The target is an ester cyclase from a Chloroflexota bacterium, possibly a single domain of it: MSATNKEIARRFYEEVENQGRLDLIDELIAPDFRDVFNSSAFGPAVGREGIRNLVINLRKRPDFHIEIEDLIAEDDKVVMRMPRGVEVLRIVNGRIAERWVIIDRSPHPA

The starting binder is a nanobody, numbered sequentially along its chain: QVQLVESGGGLVQAGGSLRLSCAASGSISSAIFVGWYRQAPGKQRELVAAIVLSRILYYADSVKGRFTLSRDNAKNTVYLQMNSLKPEDTAVYYCNVAFRTQYWGQGTQVTVSS

Predicted structure:
């Protein structure tokens, strides 16, 4: 259901990424999870351990914080908008299975 | 590989209008994200407007009601109609399209004079 998928996404961003609740990863993340697109130095993440390591590394940044400006659930996907970008999650059987991270990392690739 | 070419920027008086175009060298109909960012001098780049999953529209609060994002899949082109322009809309505007990789245009300058 779209409302349930929105809640799963919100818990991932707020509790896992913002608060460091890594104990929630098995509940929220599918065992076959993968980043479909994430060209950061810490990604793409694969599996639950990949997400765990990515979150640990992101949180080492002194001002790391996900500011959710909007969440929209559509079918099996949730779109999260933040000031500098968009993430799209695909949720399968109540767990996040795929992610696209669409942020401005390089303003002028030649 | 997709190349993006922006056009339509320029100098305009406050209250005026501009239409930005972003012509893609290939199909963008299956893109997960199609949108526009802008960057003013001394500021971080910000998302202005986007089409996500081919049907979900986002607009920054500062441009809602004034800007309209659209696309013409037959022409592989994305448009940003900017009405009621304000000096604070002055920025370089960048087209962005994402599939399994991201593609960016070179940017087009928009300058709004008072």
């Amino acid at each position: 259901m779209s409302a349930t998928n929105k809640e799963i996404a919100r818990r991932f961003y707020e509790e896992v990424e913002n608060q460091g609740r890594l104990d929630l990863i098995d509940e929220l993340i599918a065992p076959d999870f993968r980043d479909v697109f994430n060209s950061s130095a810490f990604g793409p993440a694969v599996g639950r351990e990949g997400i765990r390591n990515l979150v640990i590394n992101l949180r080492k940044r002194p001002d790391f914080h996900i500011e959710i400006e909007d969440l929209i659930a559509e079918d099996d996907k949730v779109v999260m908008r933040m000031p500098r970008g968009v993430e799209v999650l695909r949720i399968v059987n109540g767990r996040i299975a795929e992610r696209w991270v669409i942020i401005d990392r390089s303003p002028h690739p030649a | 590989q997709v190349q993006l070419v922006e056009s339509g920027g320029g100098l305009v008086q406050a209250g005026g209008s501009l239409r930005l175009s972003c012509a893609a060298s290939g199909s963008i109909s299956s893109a997960i994200f199609v949108g526009w960012y802008r960057q003013a001098p001394g500021k971080q780049r910000e998302l202005v407007a986007a089409i996500v999953l081919s049907r979900i529209l986002y607009y920054a609060d500062s441009v809602k009601g004034r800007f309209t994002l659209s696309r013409d899949n037959a022409k592989n082109t994305v448009y940003l109609q900017m009405n009621s322009l304000k000096p604070e809309d002055t920025a370089v505007y960048y087209c962005n399209v994402a599939f399994r990789t991201q593609y960016w245009g070179q940017g087009t300058q928009v300058t709004v004079s008072s």

All structures and binding outcomes here are computed predictions, and none has been measured in an experiment.

Problem: Is the predicted effect on affinity positive, negative or null when the binder changes F to V at position 33 and R to K at position 100?

Solution: Essentially null, so the starting design remains the current lead. In CDR1, V33 keeps the target's I102 but loses V86. In CDR3, K100 trades contact with the target's V36 and a like charge at R34 for a salt bridge to E98 and a like charge at R90. The pose shifts, and gains may offset losses.

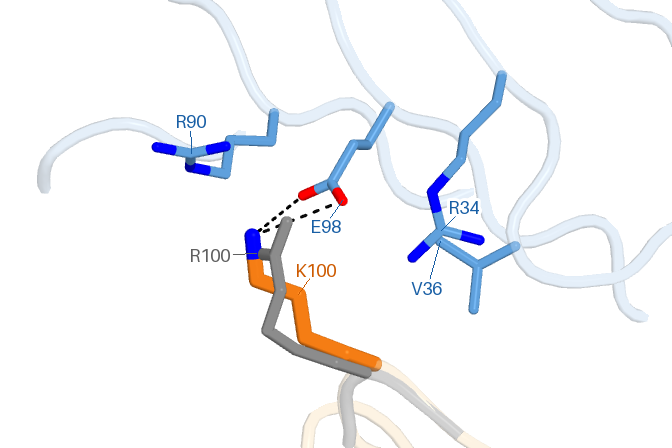
R to K at position 100 near target R34, V36, R90 and E98, with the old side chain gray, the new one orange and target residues blue. These views use one predicted model apiece and draw its polar contacts as dashes; only those that persist from model to model count as bonds in the text.

Problem: How do L to V at position 53 and R to K at position 100 alter the modelled interaction?

Solution: They leave its strength about the same, and neither is kept. In CDR2, V53 retains the leucine's contacts with target K77, V79 and V88 and adds E74. The pose shifts and K100 again pairs with target E98, without evident benefit.

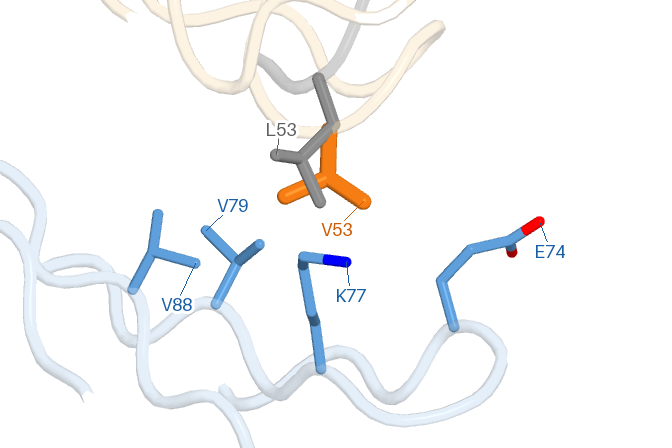
L to V at position 53, with target E74, K77, V79 and V88.

Problem: What verdict describes the predicted binding consequence of V to L at position 52 with Y to R at position 58?

Solution: Decline, so the current lead stands. Both positions are in CDR2. L52 holds the target's V79 but loses V86, while R58 leaves target R81 to touch I72 and form a salt bridge with D70. Either replacement could be responsible.

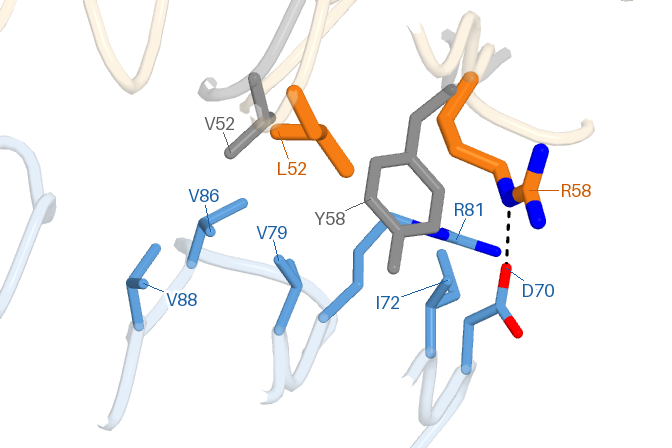
V to L at position 52 and Y to R at position 58, with target D70, I72, V79, R81 and V86.

Problem: Is the computed effect of V to P at position 52 with T to I at position 101 positive, negative or null?

Solution: Strongly negative, and the mutant is dropped. V52 rests against target V79 and V86 in the current lead, whereas T101 in CDR3 only grazes F37. The mutant cannot be placed reliably on the target. Proline may distort the CDR2 backbone, though its effect is not isolated.

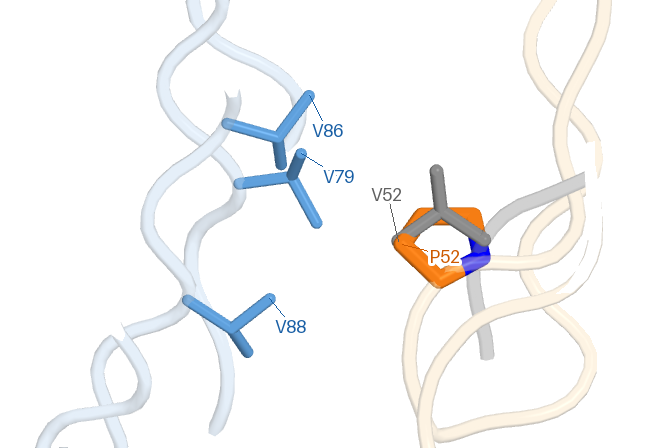
V to P at position 52, with target V79, V86 and V88.

Problem: How do I to R at position 32 and I to L at position 56 alter the predicted interaction?

Solution: It is greatly diminished, and both are discarded. Before the change, I32 in CDR1 lies against target V88 and W100, and I56 in CDR2 against I72. Afterwards, no dependable binding arrangement emerges. A charge on that hydrophobic patch could be costly, but the leucine may contribute too.

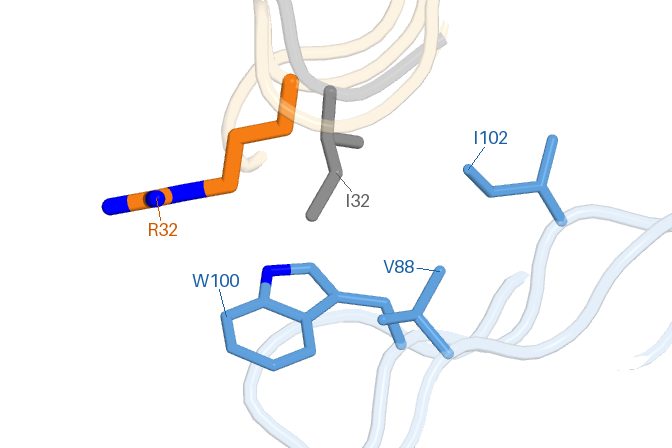
I to R at position 32, with target V88, W100 and I102.

Problem: What is the expected binding consequence of F to R at position 99?

Solution: None, and the current lead stays. F99 in CDR3 only brushes target F37 and W100. The mutant gains a backbone hydrogen bond from position 99 to target W100, while the binder's R100 loses V36. This side chain seems peripheral.

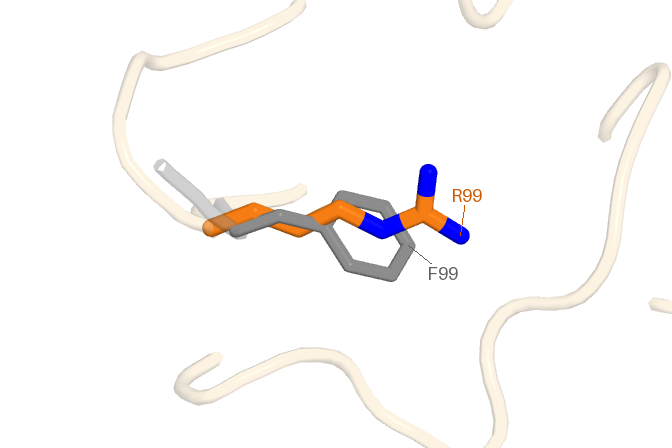
F to R at position 99, with no target residue near enough to draw.

Problem: Is the predicted effect of R to N at position 55 positive, negative or null?

Solution: Positive, and this mutant becomes the current lead. R55 in CDR2 forms a salt bridge with target E74, whereas N55 has no lasting contact. The pose shifts: the binder's I32 moves from target V88 and W100 to F37 and I102, its V52 leaves V79, and its framework L47 gains a backbone hydrogen bond to R81. The salt bridge may have held the binder in a less favorable position.

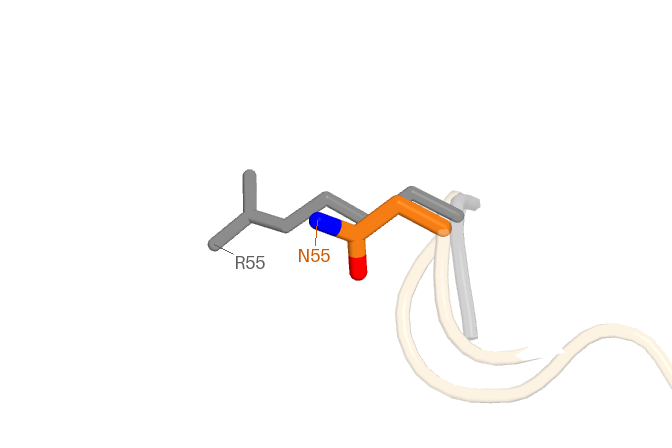
R to N at position 55, with no target residue near enough to draw.

Problem: How do R to V at position 100 and Q to Y at position 102 alter the modelled interaction?

Solution: It is diminished, so neither is kept. In CDR3, V100 loses the arginine's faint contact with target F37. Y102 lies along target I102, I103 and D104 and hydrogen bonds to their backbone, where glutamine made only light contact. The binder's I56 loses target E74, but the contacts do not clearly explain the decline.

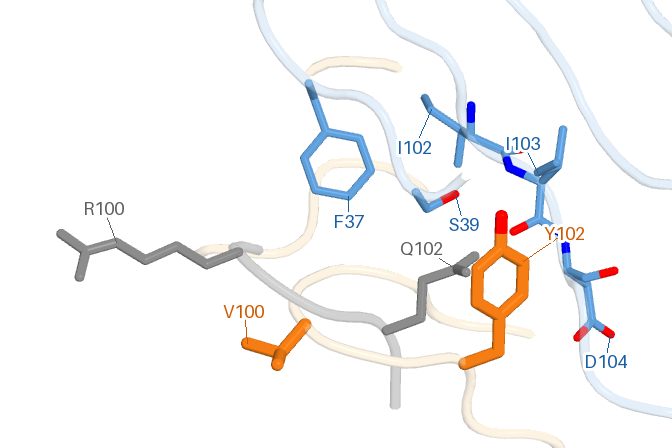
R to V at position 100 and Q to Y at position 102, with target F37, S39, I102, I103 and D104.

Problem: What verdict describes the predicted consequence of F to W at position 33 with Y to T at position 58?

Solution: Decline, and the current lead stands. W33 touches target V86 and I102 just as phenylalanine does. T58 keeps the tyrosine's hydrogen bond to target R81 but loses D70 and I72. The bulkier ring or the polar threonine could be the cause, despite new framework contacts with target P83, R84 and G85.

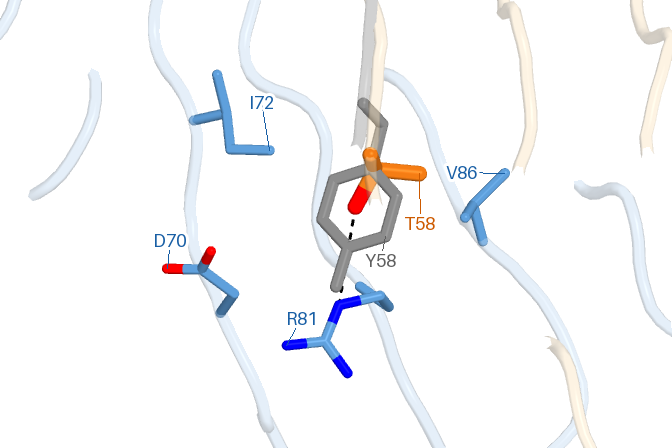
Y to T at position 58, with target D70, I72, R81 and V86.

Problem: Is the computed effect of L to Y at position 53 positive, negative or null?

Solution: Negative, so leucine stays. L53 lies against target K77, V88 and W100. Y53 keeps K77 and hydrogen bonds to D75, but leaves the two hydrophobic residues as the pose shifts. The polar contact apparently does not repay that loss.

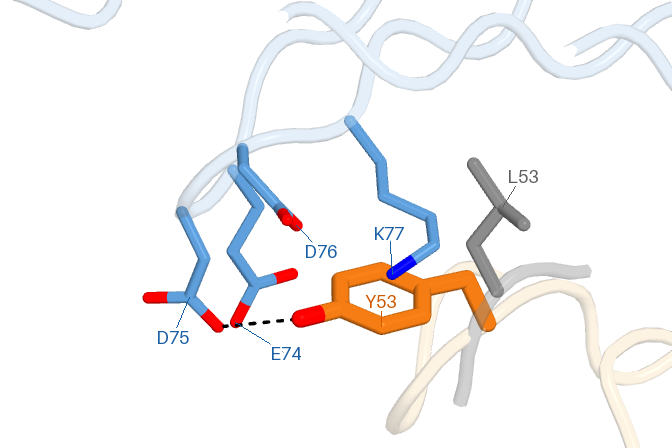
L to Y at position 53, with target E74, D75, D76 and K77.

Problem: How does I to L at position 32 alter the predicted interaction?

Solution: It is sharply diminished, and isoleucine stays. L32 keeps target F37 but exchanges I102 for W100, and the binder's L47 loses its backbone hydrogen bond to R81. Since the two side chains are isomers, shape probably matters here beyond hydrophobicity.

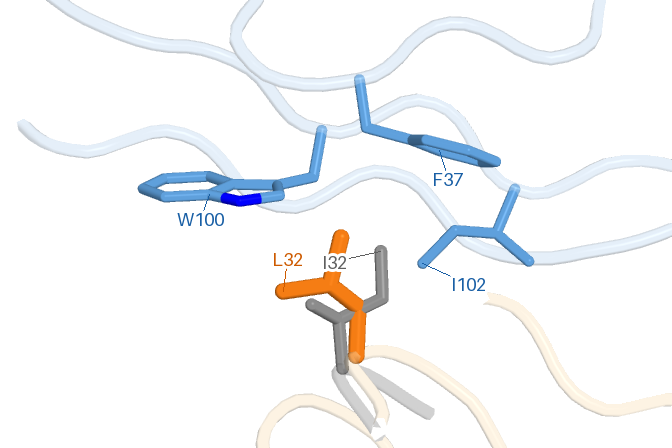
I to L at position 32, with target F37, W100 and I102.

Problem: What is the expected binding consequence of I to V at position 32 with L to Y at position 53?

Solution: Decline, and a large one, so both are dropped. The current lead's I32 meets target F37 and I102, and its L53 meets K77, V88 and W100, but the mutant has no trustworthy placement. Tyrosine alone costs less, which suggests that shortening position 32 adds to the harm.

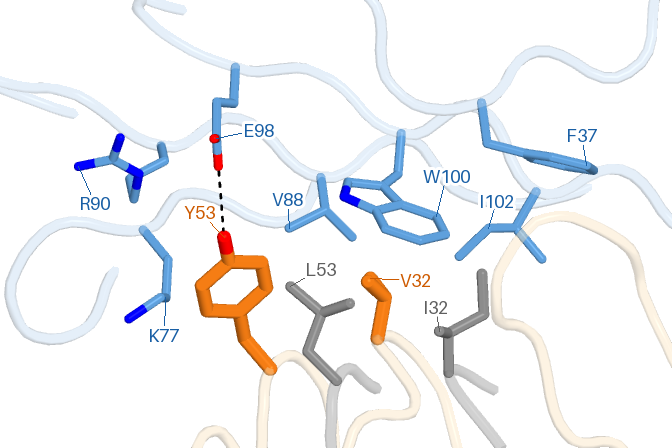
I to V at position 32 and L to Y at position 53, with target F37, K77, V88, W100 and I102.

Problem: Is the predicted effect of F to L at position 99 positive, negative or null?

Solution: Essentially null, leaving the current lead in place. Both side chains merely skim target F37, and small rearrangements elsewhere bring no net gain.

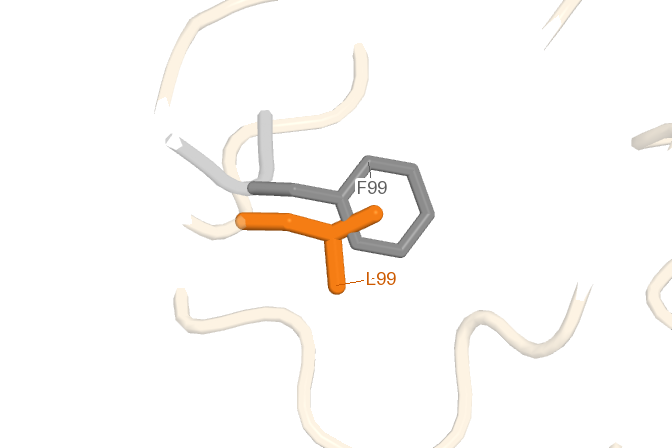
F to L at position 99, with no target residue near enough to draw.

Problem: How do Y to L at position 58 and F to A at position 99 alter the modelled interaction?

Solution: It is enhanced, and both enter the current lead. L58 gives up target D70 and R81, keeps I72 and reaches the hydrophobic V79 and V86. In the framework, Y37 hydrogen bonds to the backbone of target R84, and L47 switches its backbone bond from R81 to P83. A99 still only grazes target F37, so position 58 is the likelier cause, though it is not isolated.

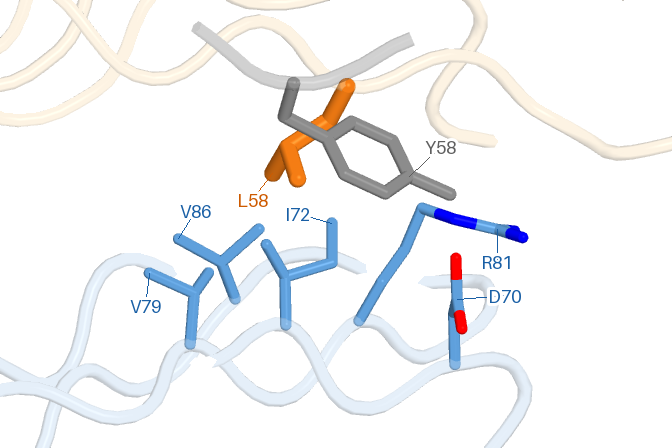
Y to L at position 58, with target D70, I72, V79, R81 and V86.

Problem: What verdict describes the predicted consequence of L to Y at position 58 with T to V at position 101?

Solution: Decline, so neither is kept. Y58 regains its hydrogen bond to target R81 but loses V79 and V86, and the binder's Y37 and Q44 lose target R84. Position 101 hardly reaches target F37 either way, which points tentatively to the tyrosine.

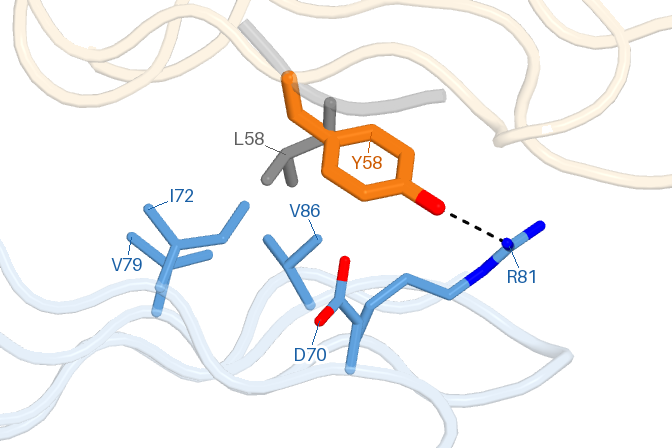
L to Y at position 58, with target D70, I72, V79, R81 and V86.

Problem: Is the computed effect of L to R at position 58 positive, negative or null?

Solution: Strongly negative, and the mutant is dropped. R58 forms a salt bridge with target D70 and keeps I72, but abandons V79 and V86. The binder's Q44 and Q102 also lose hydrogen bonds to target H108 and S39. A long, charged side chain seems to fit this largely hydrophobic spot poorly.

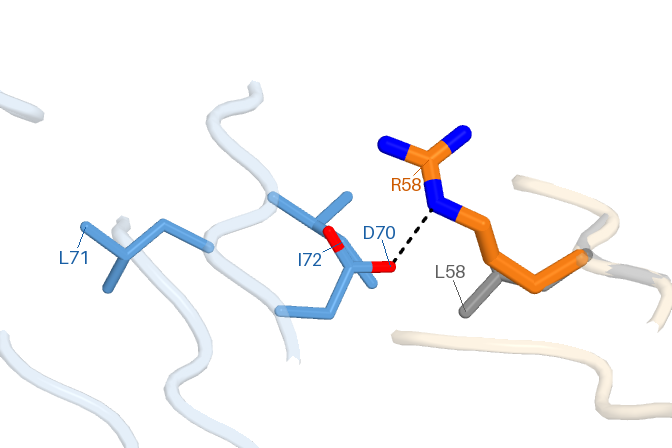
L to R at position 58, with target D70, L71 and I72.

Problem: How does L to A at position 58 alter the predicted interaction?

Solution: It is enhanced, making this mutant the current lead. A58 gives up the leucine's packing and only lightly meets target I72 and R81, while the binder's V52 gains V86. A small nonpolar side chain may let neighboring residues settle better.

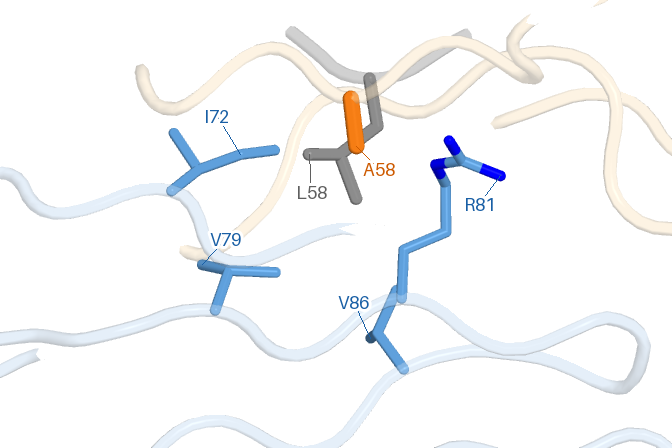
L to A at position 58, with target I72, V79, R81 and V86.

Problem: What is the expected binding consequence of F to Y at position 33?

Solution: Decline, and a steep one, so phenylalanine stays. Y33 still touches target V86 and I102, but the binder's V52 loses V86 and its Q44 loses the hydrogen bond to H108. The added hydroxyl may crowd this hydrophobic site or be costly to bury.

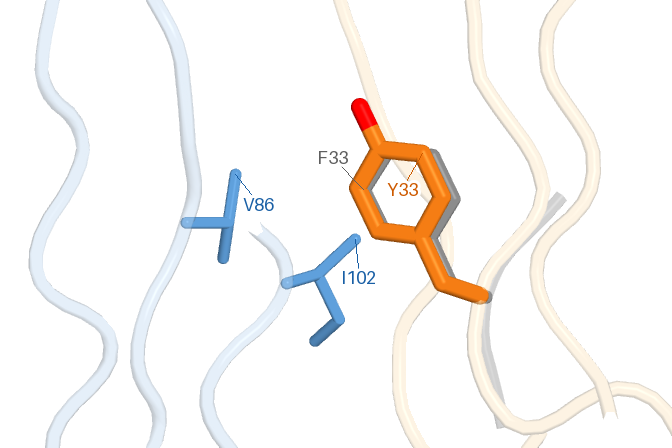
F to Y at position 33, with target V86 and I102.

Problem: Is the predicted effect of I to T at position 32 with F to Y at position 33 positive, negative or null?

Solution: Strongly negative, and neither is kept. T32 holds target I102 but trades F37 for W100. Y33 keeps target V86 and I102, and the binder's V52 again loses V86. Tyrosine alone is already very costly, so threonine's share is unclear.

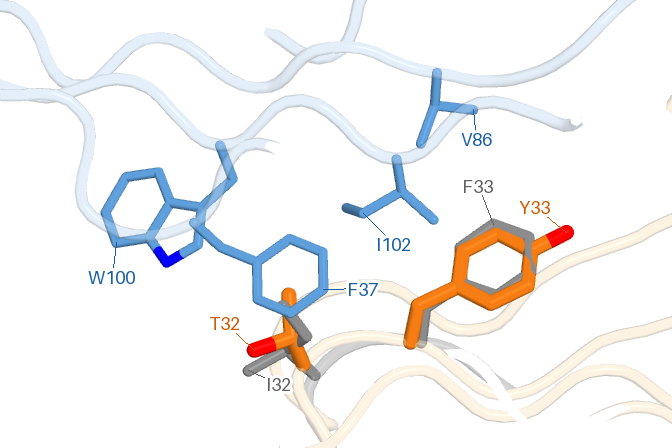
I to T at position 32 and F to Y at position 33, with target F37, V86, W100 and I102.

The best design carries R to N at position 55, Y to A at position 58 and F to A at position 99. It is predicted to bind far better than the start, through a confidently modelled interface: QVQLVESGGGLVQAGGSLRLSCAASGSISSAIFVGWYRQAPGKQRELVAAIVLSNILAYADSVKGRFTLSRDNAKNTVYLQMNSLKPEDTAVYYCNVAARTQYWGQGTQVTVSS

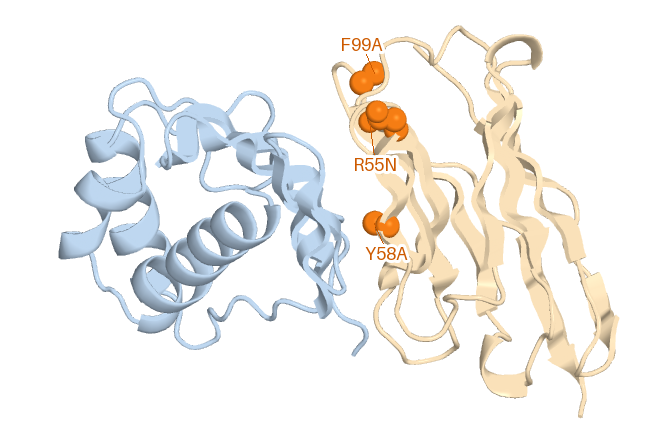
The final complex, with the target pale blue, the binder pale orange and side chains that differ from the start as orange spheres.

The predictions favor closely fitted hydrophobic side chains on this target: binder I32 against target F37 and I102, F33 against V86 and I102, V52 against V86, and L53 against K77 and W100. They prefer a nonpolar residue at binder position 58, alanine most of all, and asparagine over arginine at 55, while position 99 appears tolerant.

The framework, never varied here, also carries the modelled interface. Binder Y37, Q44 and L47 hydrogen bond to target R84, H108 and P83, and binder R45, D61 and K64 form salt bridges with target D104, R81 and D70, respectively.

The predictions argue against reshaping I32, placing tyrosine at 33 or 53, or putting arginine at 58. A new salt bridge or hydrogen bond tends to bring no predicted gain when it displaces hydrophobic packing.